The target is a DUF3888 domain-containing protein from Bacillaceae.

Target sequence: MREIALISCLITFITLSPVKAETDNSRYEMMLEDIIYTFLSPLESKAINDYFGDMYLSHFCKVVEVKTKPEQAYRYEIIYQFVTYERAIMPPYHLFTLTVENKSRTDWIIKNINVRKIAENEDYTKICRKPMIIQ

Starting nanobody sequence: DVQLQESGGGSVQAGGSLTLSCTASGLNARYSTMGWYRQAPGKERELIATIESNGFPNYKDSVQGRFIITRDNTGDNTKSTVTLQMNRLKPEDTAVYYCNTFNRRTITATWGQGTRVTVSS

This is the structural model for those sequences.
Amino acid sequence: MREIALISCLITFITLSPVKAETDNSRYEMMLEDIIYTFLSPLESKAINDYFGDMYLSHFCKVVEVKTKPEQAYRYEIIYQFVTYERAIMPPYHLFTLTVENKSRTDWIIKNINVRKIAENEDYTKICRKPMIIQ
Amino acid sequence: DVQLQESGGGSVQAGGSLTLSCTASGLNARYSTMGWYRQAPGKERELIATIESNGFPNYKDSVQGRFIITRDNTGDNTKSTVTLQMNRLKPEDTAVYYCNTFNRRTITATWGQGTRVTVSS
């Protein structure tokens, strides 16, 4: 005779741990970086033109460092990186490291431009933050 | 996928004006840089103007002050229309003009089919 065994379905609840809270905060920080990067577009364009004498496409890599001056309120220095392309997205690639600071709340200037040519076999994804993919 | 539709090319005498248009659909306008390239006969394709999602334009020196790029993002940021107003055209502006979209997040590019501009002296 046939026996019907009912196997109890265990509903496994994935408990959300501090990892989820840290992940949500990390996503928020990446969104803030993206927003800041869009505001820095004029300085990026200036740096590219100053270095190459021409314009090129680029993409954001990461913020390296944000410095404050405790004795000077609302004074910041941002070190950030982006990668440039020649002719659409073709090599050679260059990694720009910009140091920028505000002279006033709205007046930002370039303090330093450092440029390094990325070797063709170099995996710049180990240098840059992976892009946030929006679904 | 991103779809591009270009229009506005043609022939004009030196000193004249033309307006190019490019409509992109199926993109994320928030992360897309749009722009125009051109390729003159026997030359490499060159970037001449870009416009960011926030409307910030940038121009190659040879077109600065003569060309005006503008952008309109519509709907829920899935469509963008970019125009290139080309004024005081010179014979050296003769080229095939290509609309381009560049997704800064995925590092992918989409090209239009190109539109010919001929400037006669």

All structures and binding changes described here are computed by a model, not measured.

The first step puts methionine in place of Arg104 in the binder's CDR3 (numbering runs sequentially along each chain), and computed binding goes down. The arginine donates a hydrogen bond to the backbone of target Ser58, which a methionine side chain cannot do. That loss may matter in this setting, but the variant cannot be placed reliably on the target, so the cause is uncertain. The starting design remains the incumbent, the best so far.

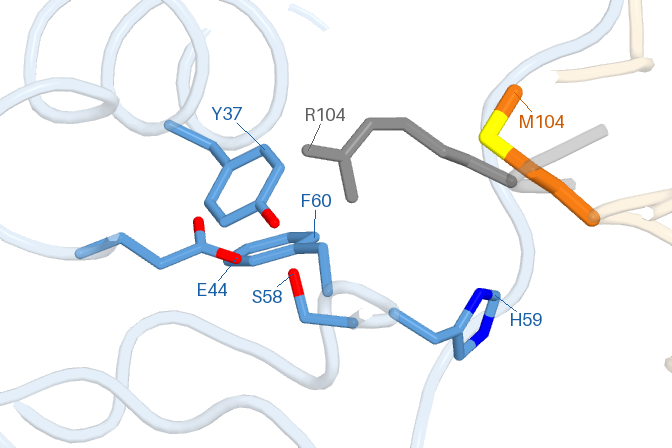
Methionine (orange) in place of Arg104 (gray), with target residues in blue, including Ser58, His59 and Phe60. Each close-up shows one of several predicted models, with close polar atoms joined by dashes; some don't hold up in repeat predictions, and the text doesn't count them.

With aspartate in place of Pro57 in CDR2, the design ranks better. Neither residue has a lasting contact with the target, and binder Tyr37 even loses its hydrogen bond to the backbone of target Ala88, so the contacts do not explain the gain. Removing the proline may let CDR2 settle more favorably. Asp57 is carried forward in the new incumbent.

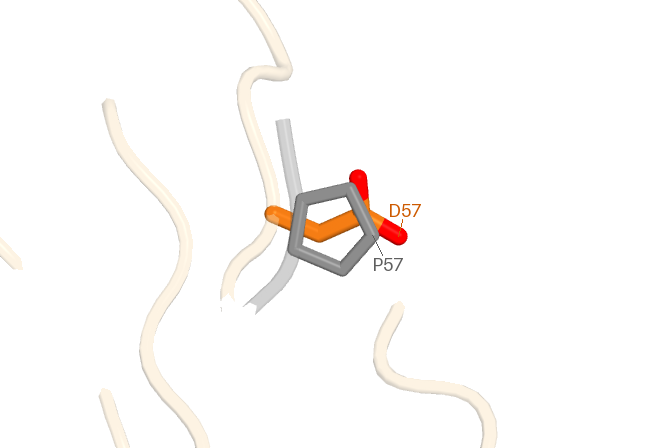
Aspartate in place of Pro57, with no target residue near enough to be drawn.

Lysine in place of Arg105 in CDR3 leaves computed binding about level. The arginine rests against target Pro131. The lysine keeps that contact, reaches target Ile133 and forms a salt bridge with Asp34, but it also sits near the like charge of target Arg129. Attraction and repulsion may cancel, and the mutation is not kept.

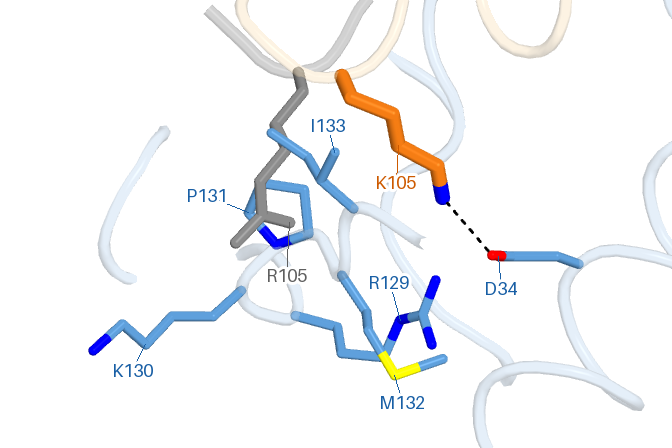
Lysine in place of Arg105, near target Asp34, Arg129, Pro131 and Ile133.

In CDR1, phenylalanine in place of Tyr31 ranks about the same as the incumbent. The tyrosine hydrogen-bonds to the backbone of target Met132 and lies against Ile133, whereas phenylalanine, lacking the hydroxyl, holds no consistent contact. These interactions therefore seem to contribute little. Tyr31 stays.

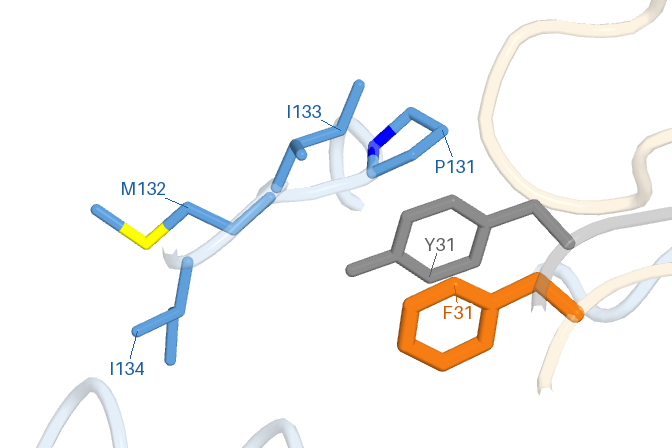
Phenylalanine in place of Tyr31, beside target Pro131 through Ile134.

The next step combines glutamate in place of Thr50, glycine in place of Asn54 and leucine in place of Tyr59, all in CDR2, with lysine in place of Arg105. The result is a far poorer predicted binder and is discarded. In the incumbent, Thr50 meets target Met55, Tyr59 grazes it, Asn54 touches target Thr38 and Arg105 lies on target Pro131. The variant has no dependable modelled pose. Since the lysine was neutral alone, suspicion falls on the CDR2 mutations, though none can be singled out.

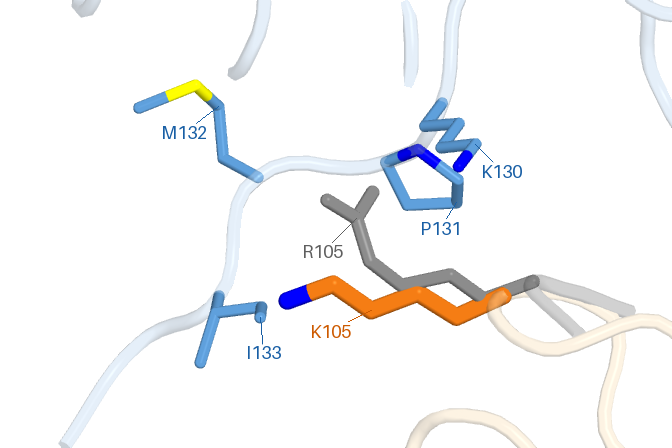
Lysine in place of Arg105 near target Lys130 through Ile133, with the variant laid onto the earlier design's pose.

Aspartate in place of Phe102 in CDR3 sends computed binding sharply down. The phenyl ring sits among target Leu57, His59, Tyr85 and Ile89, of which aspartate retains only Ile89. Some contacts appear elsewhere, but binder Phe56 leaves target Ser41 and Pro42, and binder Arg105 leaves Pro131. A short, charged side chain probably cannot fill this largely hydrophobic site and is costly to strip of water. The incumbent stands.

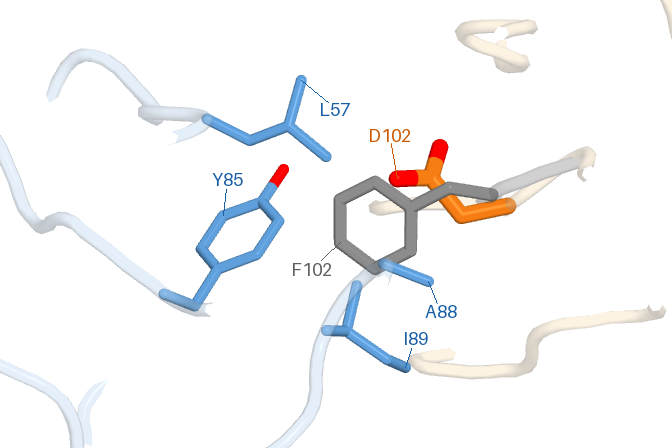
Aspartate in place of Phe102 near target Leu57, Tyr85 and Ile89, with the old binder laid onto the new pose.

Serine in place of Asn28, arginine in place of Glu52, proline in place of Asp57 and glutamate in place of Ala109 are tried together, spanning the three CDRs, and the design ranks far worse. It adopts a different pose. Binder Arg52 now lies against target Asp54 and Tyr56, hydrogen-bonds to the Met55 backbone and pairs with Glu86. Binder Glu109 pairs with target Arg87, whereas the alanine touched Ile89. Positions 28 and 57 still make no stable contact. New salt bridges evidently do not guarantee a better predicted interface, though the altered pose and the returning proline cannot be separated as causes. None of these mutations is retained.

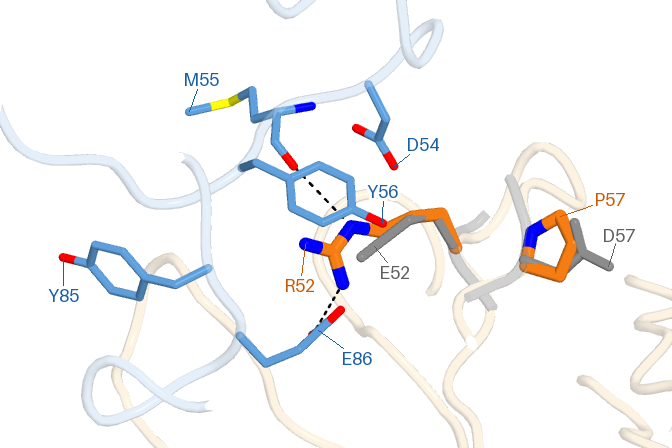
Arginine in place of Glu52 and proline in place of Asp57, with target Asp54, Met55, Tyr56 and Glu86 and the old binder laid onto the new pose.

Proline in place of Phe102 makes a much poorer predicted binder, and it too is dropped. No trustworthy pose emerges, so the explanation is an inference: proline is too small to replace the aromatic ring against target Leu57, His59, Tyr85 and Ile89, and its constrained backbone may also distort CDR3.

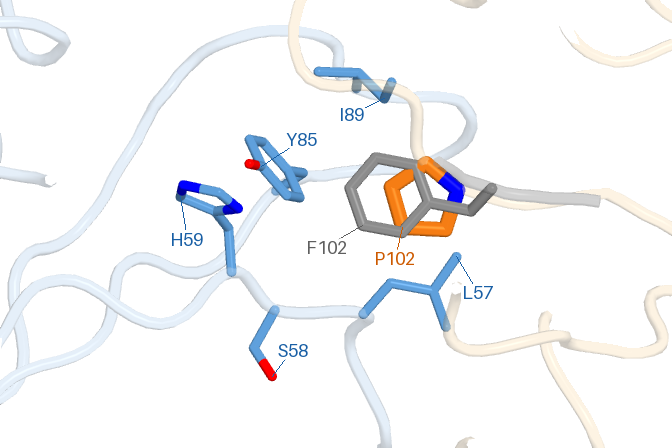
Proline in place of Phe102, with target Leu57, His59, Tyr85 and Ile89.

Computed binding goes up with valine in place of Ala109 in CDR3. Both side chains contact target Ile89, and nearby binder Ile107 now reaches it as well. The larger, branched valine plausibly tightens the hydrophobic packing around this loop residue of the target. Val109 joins Asp57 in the incumbent.

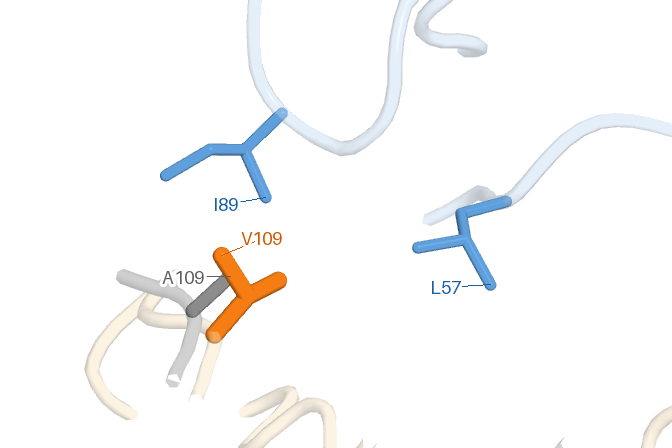
Valine in place of Ala109, beside target Leu57 and Ile89.

Tyrosine in place of Phe102 makes no appreciable difference to the ranking. The ring still lies against target Leu57 and Ile89, but exchanges contact with Tyr85 for Ser58, where it also hydrogen-bonds to the backbone. Set beside the aspartate and proline results, this suggests that the site needs an aromatic ring and tolerates a hydroxyl. The incumbent is unchanged.

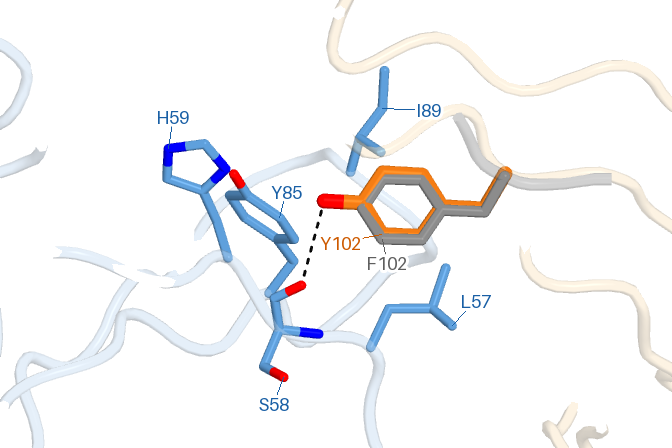
Tyrosine in place of Phe102, among target Leu57, Ser58, Tyr85 and Ile89.

With valine in place of Arg105, computed binding holds roughly steady. In the current incumbent, the arginine forms a salt bridge with target Asp34, touches Pro131 and Met132, and hydrogen-bonds to the Met132 backbone. Valine offers only nonpolar contact with Pro131 and Ile133. Meanwhile binder Tyr31 gains contact with Ile133, and binder Arg104 hydrogen-bonds to target Tyr37 and the Ser58 backbone, which may compensate. The mutation is not adopted.

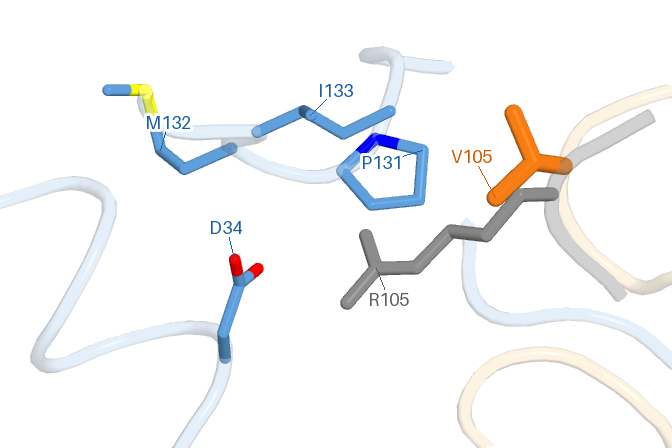
Valine in place of Arg105, near target Asp34, Pro131, Met132 and Ile133.

Proline in place of Thr50 in CDR2 ranks far worse. The position still touches target Met55, but binder Phe56 comes away from Ser41, Pro42 and Ser45 on the target helix, and binder Glu46 approaches the like charge of target Asp54. Gains by binder Tyr31 and Arg104 do not rescue the design. Proline lacks a backbone amide hydrogen and may disturb the strand that positions CDR2. Thr50 stays.

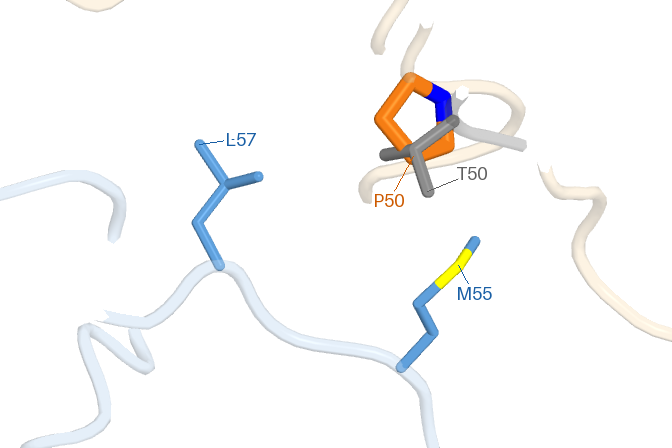
Proline in place of Thr50, beside target Met55 and Leu57.

In CDR3, phenylalanine in place of Ile107 lowers computed binding steeply. The isoleucine fits against target His59, Tyr85 and Ile89, while the phenylalanine keeps His59 and otherwise meets Thr125. The ring appears too bulky or too flat for the space that the branched side chain fills. A new salt bridge between binder Glu44 and target Arg87 does not offset the loss, and the mutation is rejected.

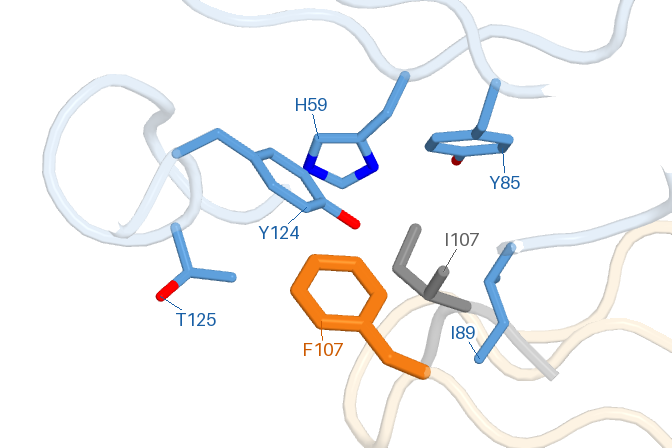
Phenylalanine in place of Ile107, with target His59, Tyr85, Ile89 and Thr125.

Tyrosine in place of Phe56 in CDR2 gives a comparable predicted binder. Either ring covers target Ser41, Pro42 and Ser45, and the tyrosine adds a hydrogen bond to Ser45. That bond may merely replace one made with water, bringing no net benefit. The incumbent keeps Phe56.

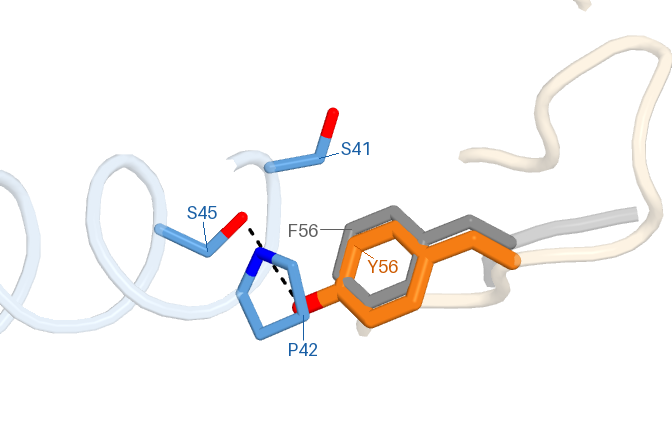
Tyrosine in place of Phe56, against target Ser41, Pro42 and Ser45.

Nearby in CDR2, aspartate in place of Asn54 leaves the ranking essentially where it was. The asparagine only brushes target Thr38, and the aspartate makes no persistent contact. Binder Phe56 loses target Ser45 without evident cost. Position 54 seems peripheral enough to accept a charge, but the mutation is not carried forward.

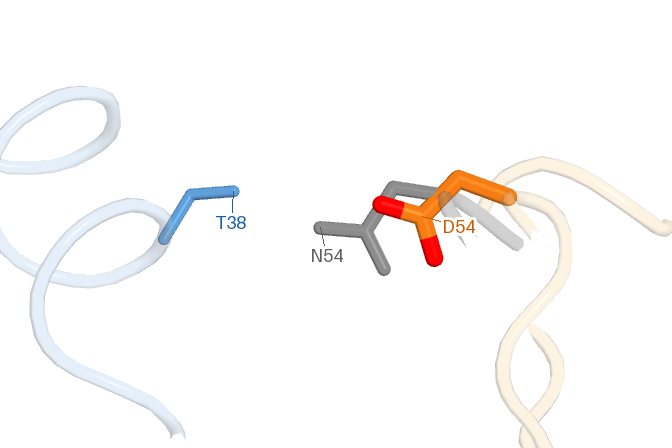
Aspartate in place of Asn54, near target Thr38.

Histidine in place of Thr108 in CDR3 has little effect on computed binding. The threonine makes glancing contact with target Ile89, and the histidine has no regular partner. Although it lies between two influential positions, this side chain probably points mostly away from the target. The incumbent holds.

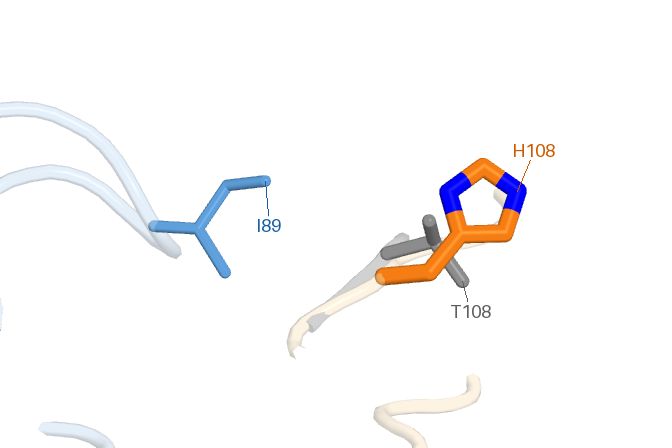
Histidine in place of Thr108, near target Ile89.

Another step brings together glycine in place of Arg30 in CDR1, asparagine in place of Thr50, tyrosine in place of Phe102 and methionine in place of Arg104. The design ranks better and becomes the incumbent. Gly30 gives up a marginal contact with target Ile134, and Asn50 preserves the contact with target Met55. Tyr102 retains target Leu57, Tyr85 and Ile89 while adding a hydrogen bond to His59. Met104 settles against target Pro131, which the arginine only skimmed.

Elsewhere, binder Asp61 hydrogen-bonds to target Asn49, and binder Tyr31 and Arg105 reach target Ile133. In exchange, binder Phe56 loses target Ser45, binder Ile107 loses Tyr85, and Arg105 loses its salt bridge with target Asp34. No single mutation can take the credit. Tyr102 alone was neutral and Met104 alone was unfavorable in the starting design, so their effects may depend on the surrounding sequence.

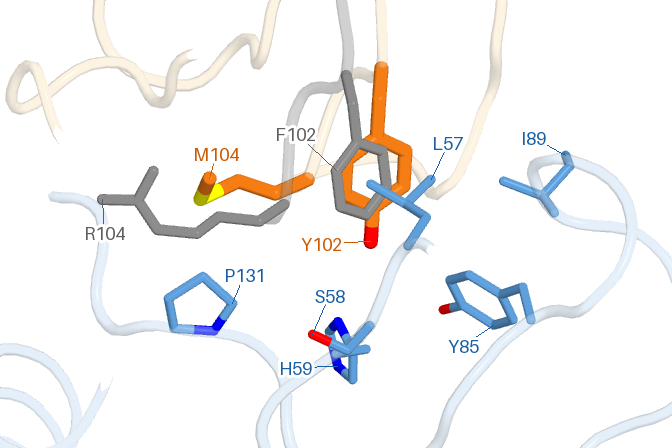
Tyrosine in place of Phe102 and methionine in place of Arg104, with target Leu57, His59, Tyr85, Ile89 and Pro131.

This incumbent is the best design overall and a far better predicted binder than the start. It carries Gly30, Asn50, Asp57, Tyr102, Met104 and Val109, and its interface is modelled with confidence.

Final sequence: DVQLQESGGGSVQAGGSLTLSCTASGLNAGYSTMGWYRQAPGKERELIANIESNGFDNYKDSVQGRFIITRDNTGDNTKSTVTLQMNRLKPEDTAVYYCNTYNMRTITVTWGQGTRVTVSS

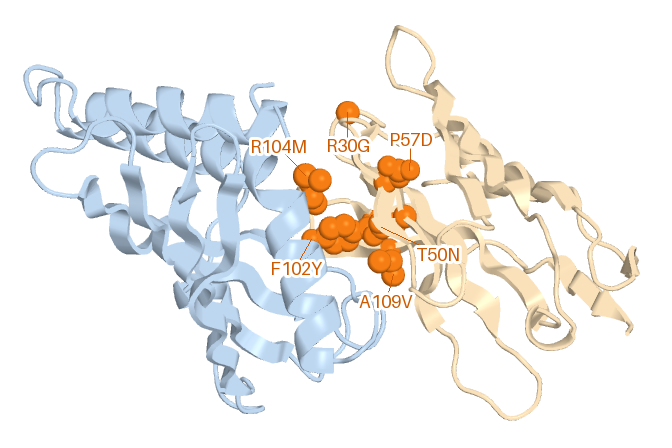
The final complex, with the target pale blue, the binder pale orange and the side chains that differ from the start as orange spheres.

The predictions favor a binder whose CDR3 fits closely against the largely hydrophobic surface of target Leu57, His59, Tyr85, Ala88 and Ile89. That means phenylalanine or tyrosine at binder position 102, isoleucine over phenylalanine at 107, and valine over alanine at 109. In CDR2 they favor an aromatic ring at 56 against the target helix, a small, neutral polar residue at 50 beside target Met55, and aspartate over proline at 57. The binder's framework adds contacts that no step tests: Tyr37 and Trp111 on target Ala88, Leu47 on target Met55 and Tyr56, and Lys60 paired with target Asp54.

Binder positions 31, 54, 105 and 108 tolerate the single mutations tried, and an added hydrogen bond or salt bridge is not enough by itself to raise computed binding. The predictions argue against proline at 50 or 102, a short charged residue at 102, and aromatic bulk at 107.